# Reading a minibinder interface on an EF-hand protein

The surface the binder covers is a largely helical face of an EF-hand domain-containing protein from Carpediemonas membranifera. Aromatic and aliphatic side chains offer places to pack, while charged residues around them offer salt bridges. The binder has 72 residues, forming two helices and an acidic tail.

Target sequence: MTVISTAEFDELENQIREMINEGGRAKALELWNRFDYNGSGQLSLAEIDKQITEEFPLLNNTDALIRAFYFTTVGCMDTEAYKKAQGEDAYVQKNEFMKLLRNIFYFNKLWSVFDEIDTDDDRRVSVDEFVAGTDECGLELSPEEAAAKFEEIDTNGGGMILFSEFVQFVADSKIQVD

Starting binder: QRRRREERRERRRKFFEKMFALILIIAAALLKKNKGSGNVAEAKKKAKSLIKFARKWTKYYKDDDDDFDDLQ

Backbone model:
């Protein structure tokens, strides 16, 4: 897996941002047409995987790509939900294309952060360390609000969070369909 | 069609709430890892950059539910 530098991420973000505004729409449509090389009007995961490798080779994390795809189509990263996706949920629609590209970028950046944080470390974060970290980052959360957010993540109730639980928390989020 | 769009919006909203919490955990871990070293200022800068990244990502979805042609 290739590690992308901060400067490379900034450049990729700028490229995507330029396509989002009205002046970049023609460029975005040209890119869509290269992704939709079969002319079906919608994109499968396989088509996106092939074209992202050619167009944005630095956004090459397979886990990030899969999660970005299903986040775009069904709004979740829950493995059970995307295994059952059918119909429109199995394809990215044209009006979702720029959202897809943004999600591919942001999920790749998130995974690069995970890679930068050595997951073999026994990193544990207590509720007190979490509260202090939110204060130092200027988030203007009360200690009570910060503690409540900690408990949202602390799935085993032990008062400490491991980095492996971070990845599992993101990967295993389940969304109930009403 | 409308119902499925509302369900996707709600799923994304729930994800962003959890993602902010995840980013805060990462920020706290970075500060803990660098505690007692000369890297605290760098760790704070990195943690704030992560939070800015999460806010940008959320912004693209708060008011944007619609067509490719209406890039927000």
């Amino acid at each position: 897996m290739t590690v992308i530098s901060t400067a490379e991420f900034d450049e990729l973000e700028n490229q995507i941002r330029e396509m989002i505004n009205e002046g970049g729409r023609a460029k975005a449509l040209e890119l869509w047409n290269r992704f939709d090389y079969n002319g079906s009007g919608q994109l499968s995961l396989a088509e996106i995987d092939k074209q992202i490798t050619e167009e944005f080779p630095l956004l090459n994390n397979t886990d990030a790509l899969i999660r970005a795809f299903y986040f775009t189509t069904v709004g979740c990263m829950d493995t059970e939900a995307y295994k059952k996706a059918q119909g429109e949920d199995a394809y990215v629609q044209k009006n979702e294309f720029m959202k897809l590209l943004r999600n591919i970028f942001y999920f790749n950046k998130l995974w690069s952060v995970f890679d930068e944080i050595d997951t073999d470390d026994d990193r544990r974060v207590s509720v007190d360390e979490f509260v202090a970290g939110t204060d130092e980052c200027g988030l203007e959360l009360s200690p009570e609000e910060a503690a409540a957010k900690f408990e949202e993540i602390d799935t085993n109730g032990g008062g400490m969070i491991l980095f492996s639980e971070f990845v599992q928390f993101v990967a295993d989020s389940k969304i109930q369909v009403d | 069609q409308r119902r499925r769009r509302e369900e996707r919006r709600e799923r994304r909203r729930k994800f962003f709430e959890k993602m902010f919490a995840l980013i805060l955990i990462i920020a706290a871990a970075l500060l803990k890892k660098n505690k007692g070293s000369g890297n605290v200022a760098e760790a704070k800068k990195k943690a704030k950059s992560l939070i800015k990244f999460a806010r940008k990502w959320t912004k693209y979805y708060k008011d944007d539910d619609d067509d490719f042609d209406d890039l927000q």

At the start, the binder's first helix runs across target residues F71, F114, F130 and I153, and its second meets target Y106, V113 and C137. Each variant is made from the best design so far and compared with it. All structures and effects described here come from computational prediction, and none is measured.

## I to S at position 23

Changing I to S at position 23 leaves predicted binding about the same. The isoleucine, in the first helix, only grazes target L110, and serine has no lasting contact. So marginal a side chain apparently contributes little, and the starting design stays.

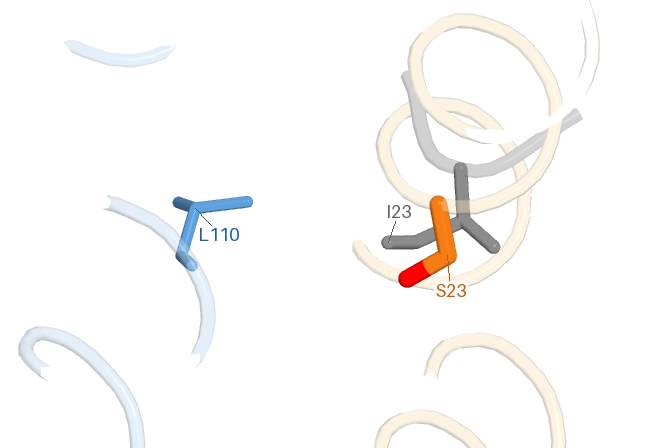
I to S at position 23 near target L110, with the old side chain gray, the new one orange and target residues blue. Throughout, dashed lines are the polar contacts of just the one model drawn; some don't hold up in repeat predictions, and the text doesn't count them.

## A to V at position 28

With A to V at position 28, the variant is a better predicted binder. Alanine in the first helix scarcely reaches target V125, E129 and F130, whereas valine packs against target F130 and G133. Glycine has no side chain and leaves room on a helix surface, which valine's extra methyl groups plausibly fill. The mutation is kept.

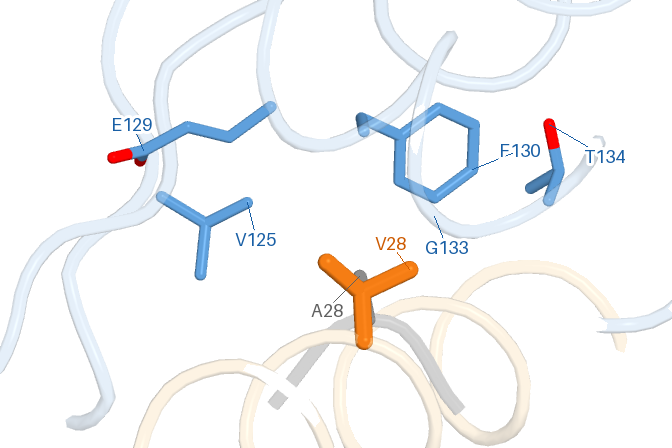
A to V at position 28, with target V125, E129, F130, G133 and T134.

## A to P at position 21, K to R at position 48, A to H at position 54

Combining A to P at position 21, K to R at position 48 and A to H at position 54 gives a far better predicted binder. In the first helix, proline keeps alanine's contact with target I153 and adds K149. In the second, arginine packs on target C137 as lysine does, but also hydrogen bonds to the backbone of target E136. Histidine packs against and hydrogen bonds to target Y106, where alanine has no steady partner.

Each new side chain adds an interaction, but their shares of the gain cannot be separated. All three are carried forward.

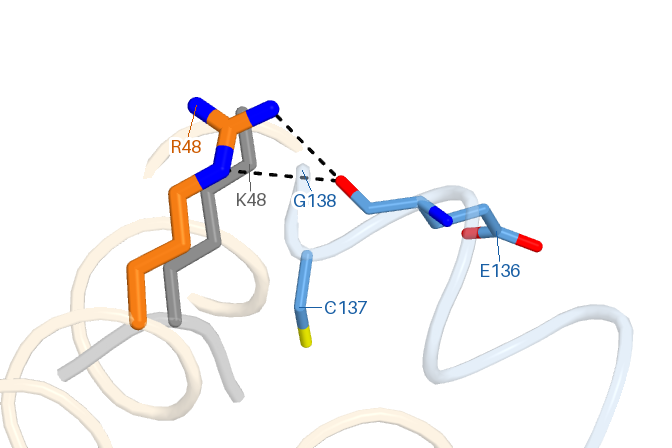
K to R at position 48, with target E136, C137 and G138.

## A to P at position 29

A far poorer predicted binder results from A to P at position 29. Alanine in the first helix packs against target I117 and F163; proline holds neither contact, and the binder shifts on the target. Proline lacks the amide hydrogen needed for helical hydrogen bonding, so it may distort this closely fitted stretch. Alanine stays.

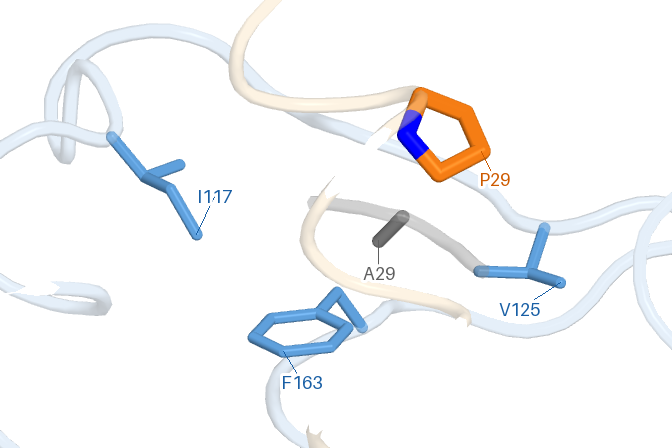
A to P at position 29, with target I117, V125 and F163.

## I to F at position 51

The mutation I to F at position 51 makes a poorer predicted binder. From the second helix, isoleucine packs against target C137 and L139, while phenylalanine retains only L139. A flat, rigid ring seems to fit here less well than a branched aliphatic chain, and it is not adopted.

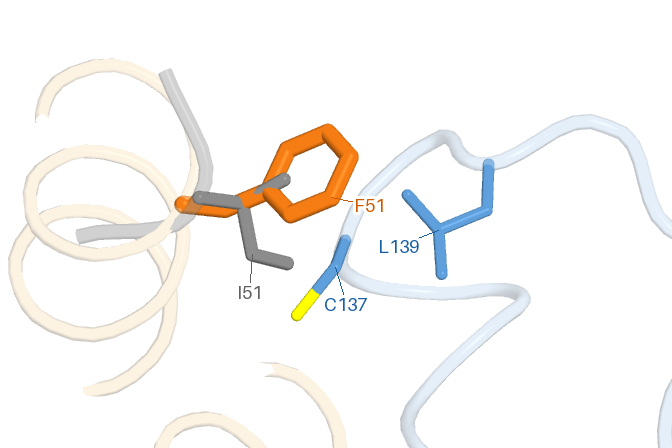
I to F at position 51, with target C137 and L139.

## I to M at position 26, V to A at position 28, K to R at position 56

Together, I to M at position 26, V to A at position 28 and K to R at position 56 yield a poorer predicted binder. In the first helix, methionine keeps target F114 and exchanges F166 for L110, V113 and I117, while alanine keeps target F130 but loses G133. In the second, arginine, like lysine, pairs with target E13 and lies near the like charge of target R17.

The lost packing at position 28 is a plausible cause, though this variant cannot isolate it. None of the three is kept.

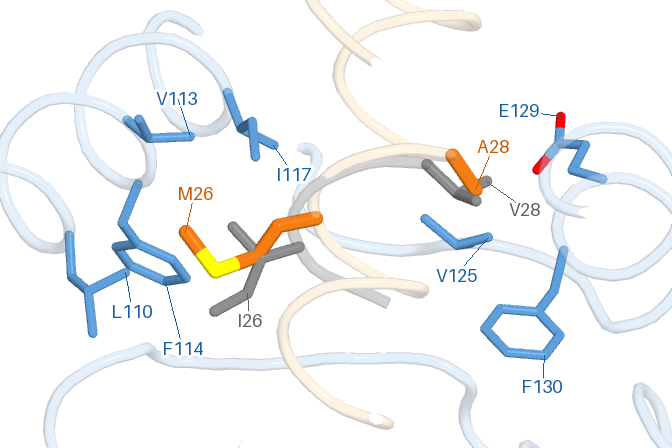
I to M at position 26 and V to A at position 28, with target L110, V113, F114, I117, V125, E129 and F130.

## W to E at position 57

After W to E at position 57, predicted binding is essentially unchanged. Tryptophan in the second helix lies against target E13, R17, R102, F105 and Y106, and hydrogen bonds to the R102 backbone. Glutamate keeps the packing on Y106 and forms salt bridges with both target arginines. Charge pairing may compensate for the lost ring, but with no clear gain, tryptophan remains.

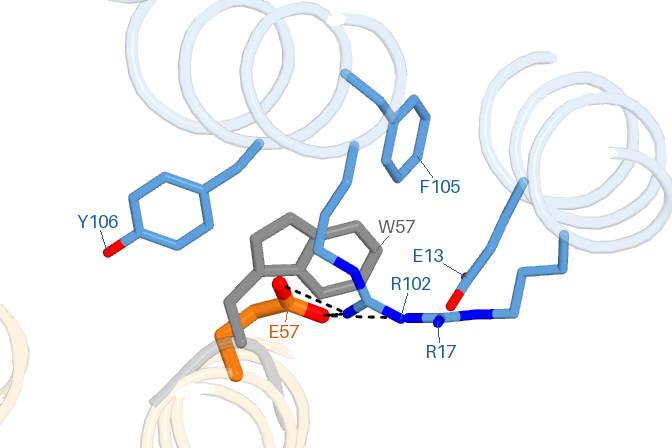
W to E at position 57, with target E13, R17, R102, F105 and Y106.

## Y to F at position 60

The variant with Y to F at position 60 is a poorer predicted binder. Both rings pack against target I20 and R102 from the second helix, so these contacts do not explain the drop. The mutation removes only a hydroxyl, which may suit the polar surroundings. Tyrosine is retained.

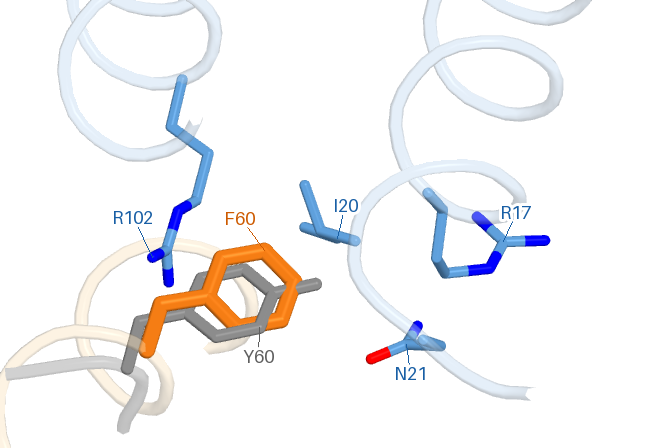
Y to F at position 60, with target R17, I20, N21 and R102.

## V to A at position 28

On its own, V to A at position 28 produces a poorer predicted binder. Alanine still touches target F130 but no longer reaches G133, supporting the idea that valine fills useful space. This mutation could also account for the decline of the earlier combination containing it, leaving M26 and R56 in the binder unjudged. Valine stays.

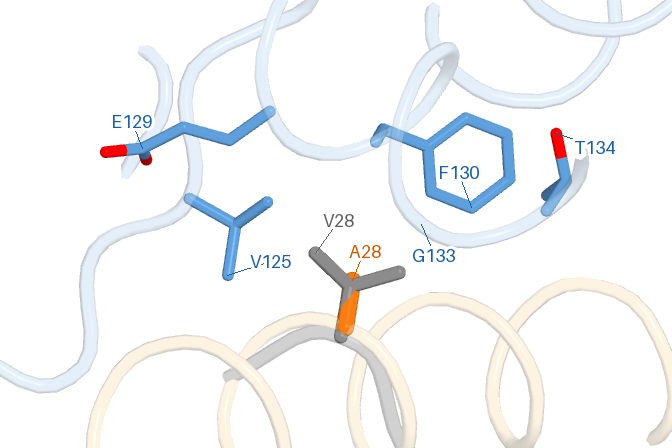
V to A at position 28, with target V125, E129, F130, G133 and T134.

## F to M at position 16

Changing F to M at position 16 gives a better predicted binder. Phenylalanine in the first helix packs against target F71 and Y106, and methionine against Y106 alone. Meanwhile, binder Y61 gains contact with target F71 and binder F68 with target M98. A flexible side chain may let the surrounding rings settle, although the contacts give no firm explanation. This becomes the best design so far.

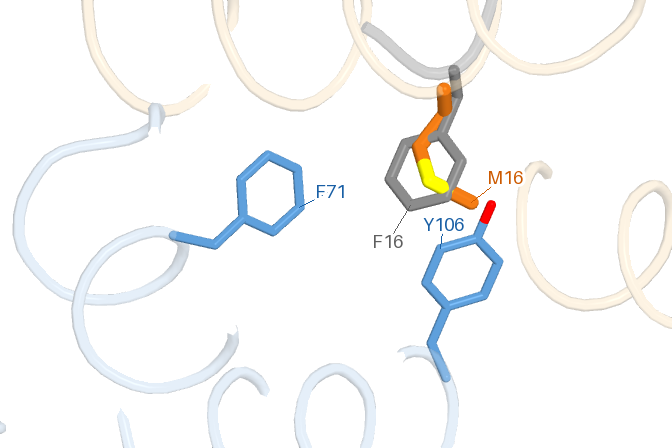
F to M at position 16, with target F71 and Y106.

## R to Q at position 12

Predicted binding hardly moves with R to Q at position 12. Glutamine, in the first helix, preserves arginine's packing on target F71 and G75 and its hydrogen bond to the F71 backbone. It loses the bond to the target T72 backbone but removes a positive charge near target R102. These effects may cancel, and arginine is left in place.

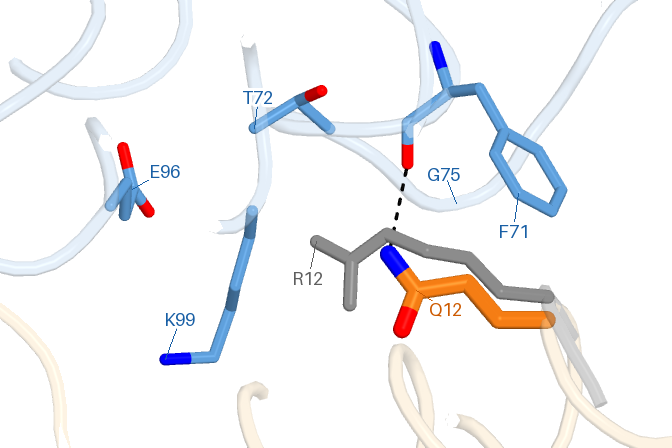
R to Q at position 12, with target F71, T72, G75, E96 and K99.

## R to K at position 8

With R to K at position 8, the variant is neither a better nor a poorer predicted binder. Near the start of the first helix, either residue hydrogen bonds to the target T73 backbone, packs on target V74 and forms salt bridges with target D89 and E96. Either long, positive side chain appears to serve, and arginine stays.

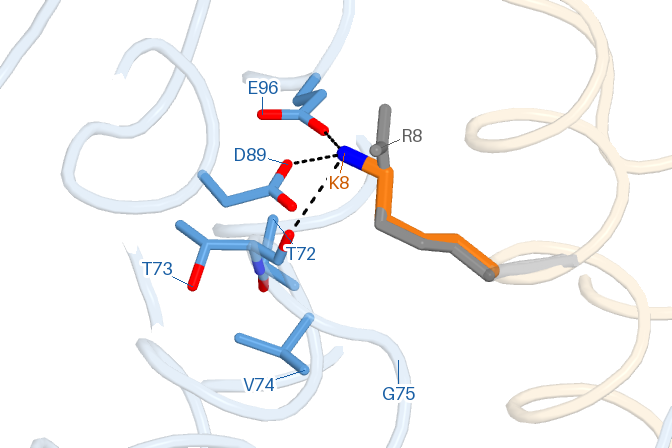
R to K at position 8, with target T72, T73, V74, G75, D89 and E96.

## F to Q at position 68

The mutation F to Q at position 68 makes little difference to predicted binding. Phenylalanine in the tail packs against target R25, L29, K94 and M98, whereas glutamine merely brushes R25. That so much packing is dispensable suggests the tail is a weak anchor. The mutation is not carried forward.

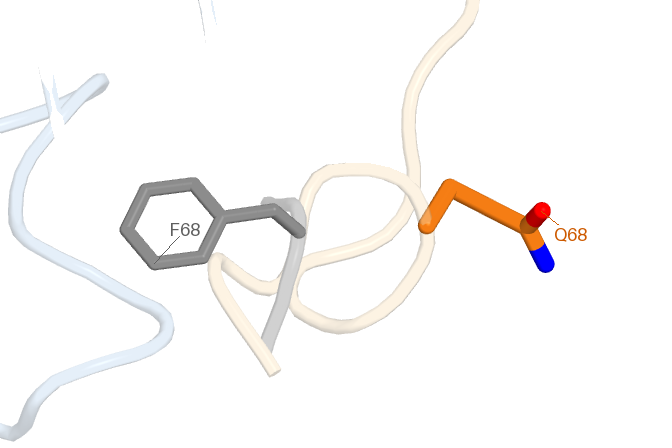
F to Q at position 68, with the old binder overlaid on the new pose and no target residue near enough to draw.

## L to M at position 71

A comparable predicted binder comes from L to M at position 71. Leucine, near the tail's end, hardly meets target N95, while methionine packs against target R25 and L29. The added contact brings no clear benefit, again consistent with a loosely held tail. Leucine remains.

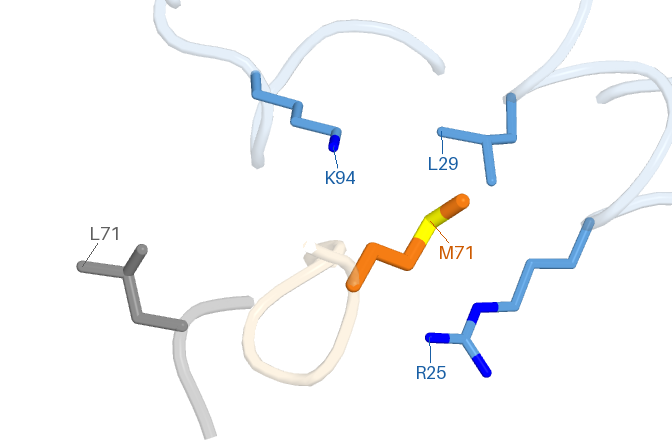
L to M at position 71, with the old binder overlaid on the new pose and target R25, L29 and K94 drawn.

## R to F at position 8, P to Y at position 21, D to H at position 67

The variant carrying R to F at position 8, P to Y at position 21 and D to H at position 67 is a poorer predicted binder. Phenylalanine packs along target T72 to G75 but gives up arginine's backbone hydrogen bond and its salt bridges to target D89 and E96. Tyrosine keeps target I153 and adds K149. In the tail, histidine loses all of aspartate's steady contacts, including backbone hydrogen bonds and a salt bridge with target K99.

Lost polar interactions are a likely cause, but no single mutation can be blamed. All three are discarded.

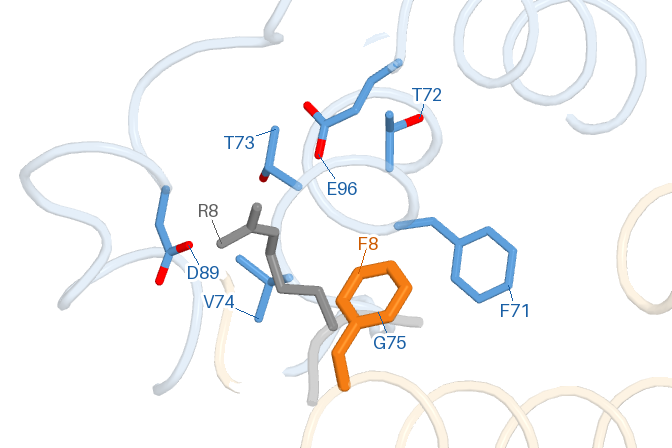
R to F at position 8, with target F71, T72, T73, V74, G75, D89 and E96.

## K to Y at position 35

Changing K to Y at position 35 leaves a far poorer predicted binder. Lysine, late in the first helix, forms a salt bridge with target E136. Tyrosine instead hydrogen bonds to target E116, and the binder moves, altering contacts as far away as its own R8 and R12. The charge pair may help hold the helix in position. Lysine stays.

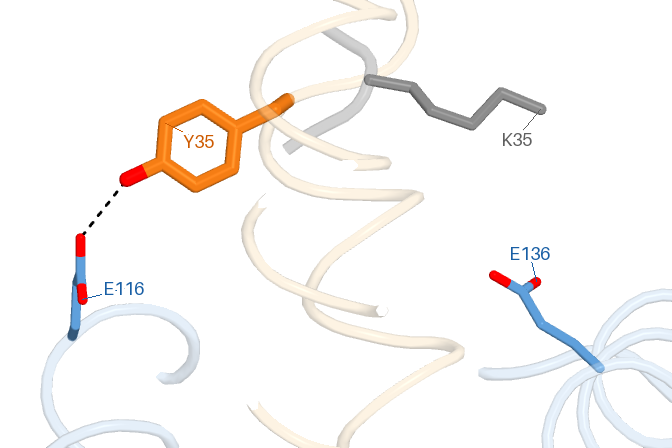
K to Y at position 35, with target E116 and E136.

## What this target wants from a binder

The best design overall carries F to M at position 16, A to P at position 21, A to V at position 28, K to R at position 48 and A to H at position 54. It is a far better predicted binder than the start, with a confidently modelled interface.

Final binder: QRRRREERRERRRKFMEKMFPLILIIAVALLKKNKGSGNVAEAKKKARSLIKFHRKWTKYYKDDDDDFDDLQ

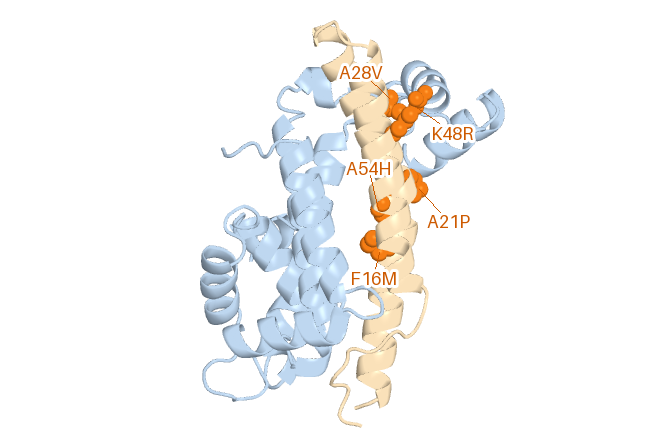
The final complex, with the target pale blue, the binder pale orange and the side chains that differ from the start as orange spheres.

The predictions favor a closely fitted hydrophobic face on the first helix. Binder F15, L22, L24 and I25, never varied, cover target F71, F166, L139 and F130. Beside them, valine outperforms alanine at position 28, and methionine outperforms phenylalanine at position 16. In the second helix, the predictions favor isoleucine at position 51, against target C137 and L139, and tyrosine at position 60, which hydrogen bonds to target R17 and N21 in the final model. Binder P21, R48 and H54 are supported as a group.

Around this core, the models favor complementary charge: lysine at position 35 for target E136, and arginine or lysine at position 8 for target D89 and E96. Binder positions 12, 23, 57, 68 and 71 tolerate the substitutions tried. The predictions argue against proline at position 29, tyrosine at position 35, phenylalanine at positions 51 or 60, and shrinking position 28 back to alanine.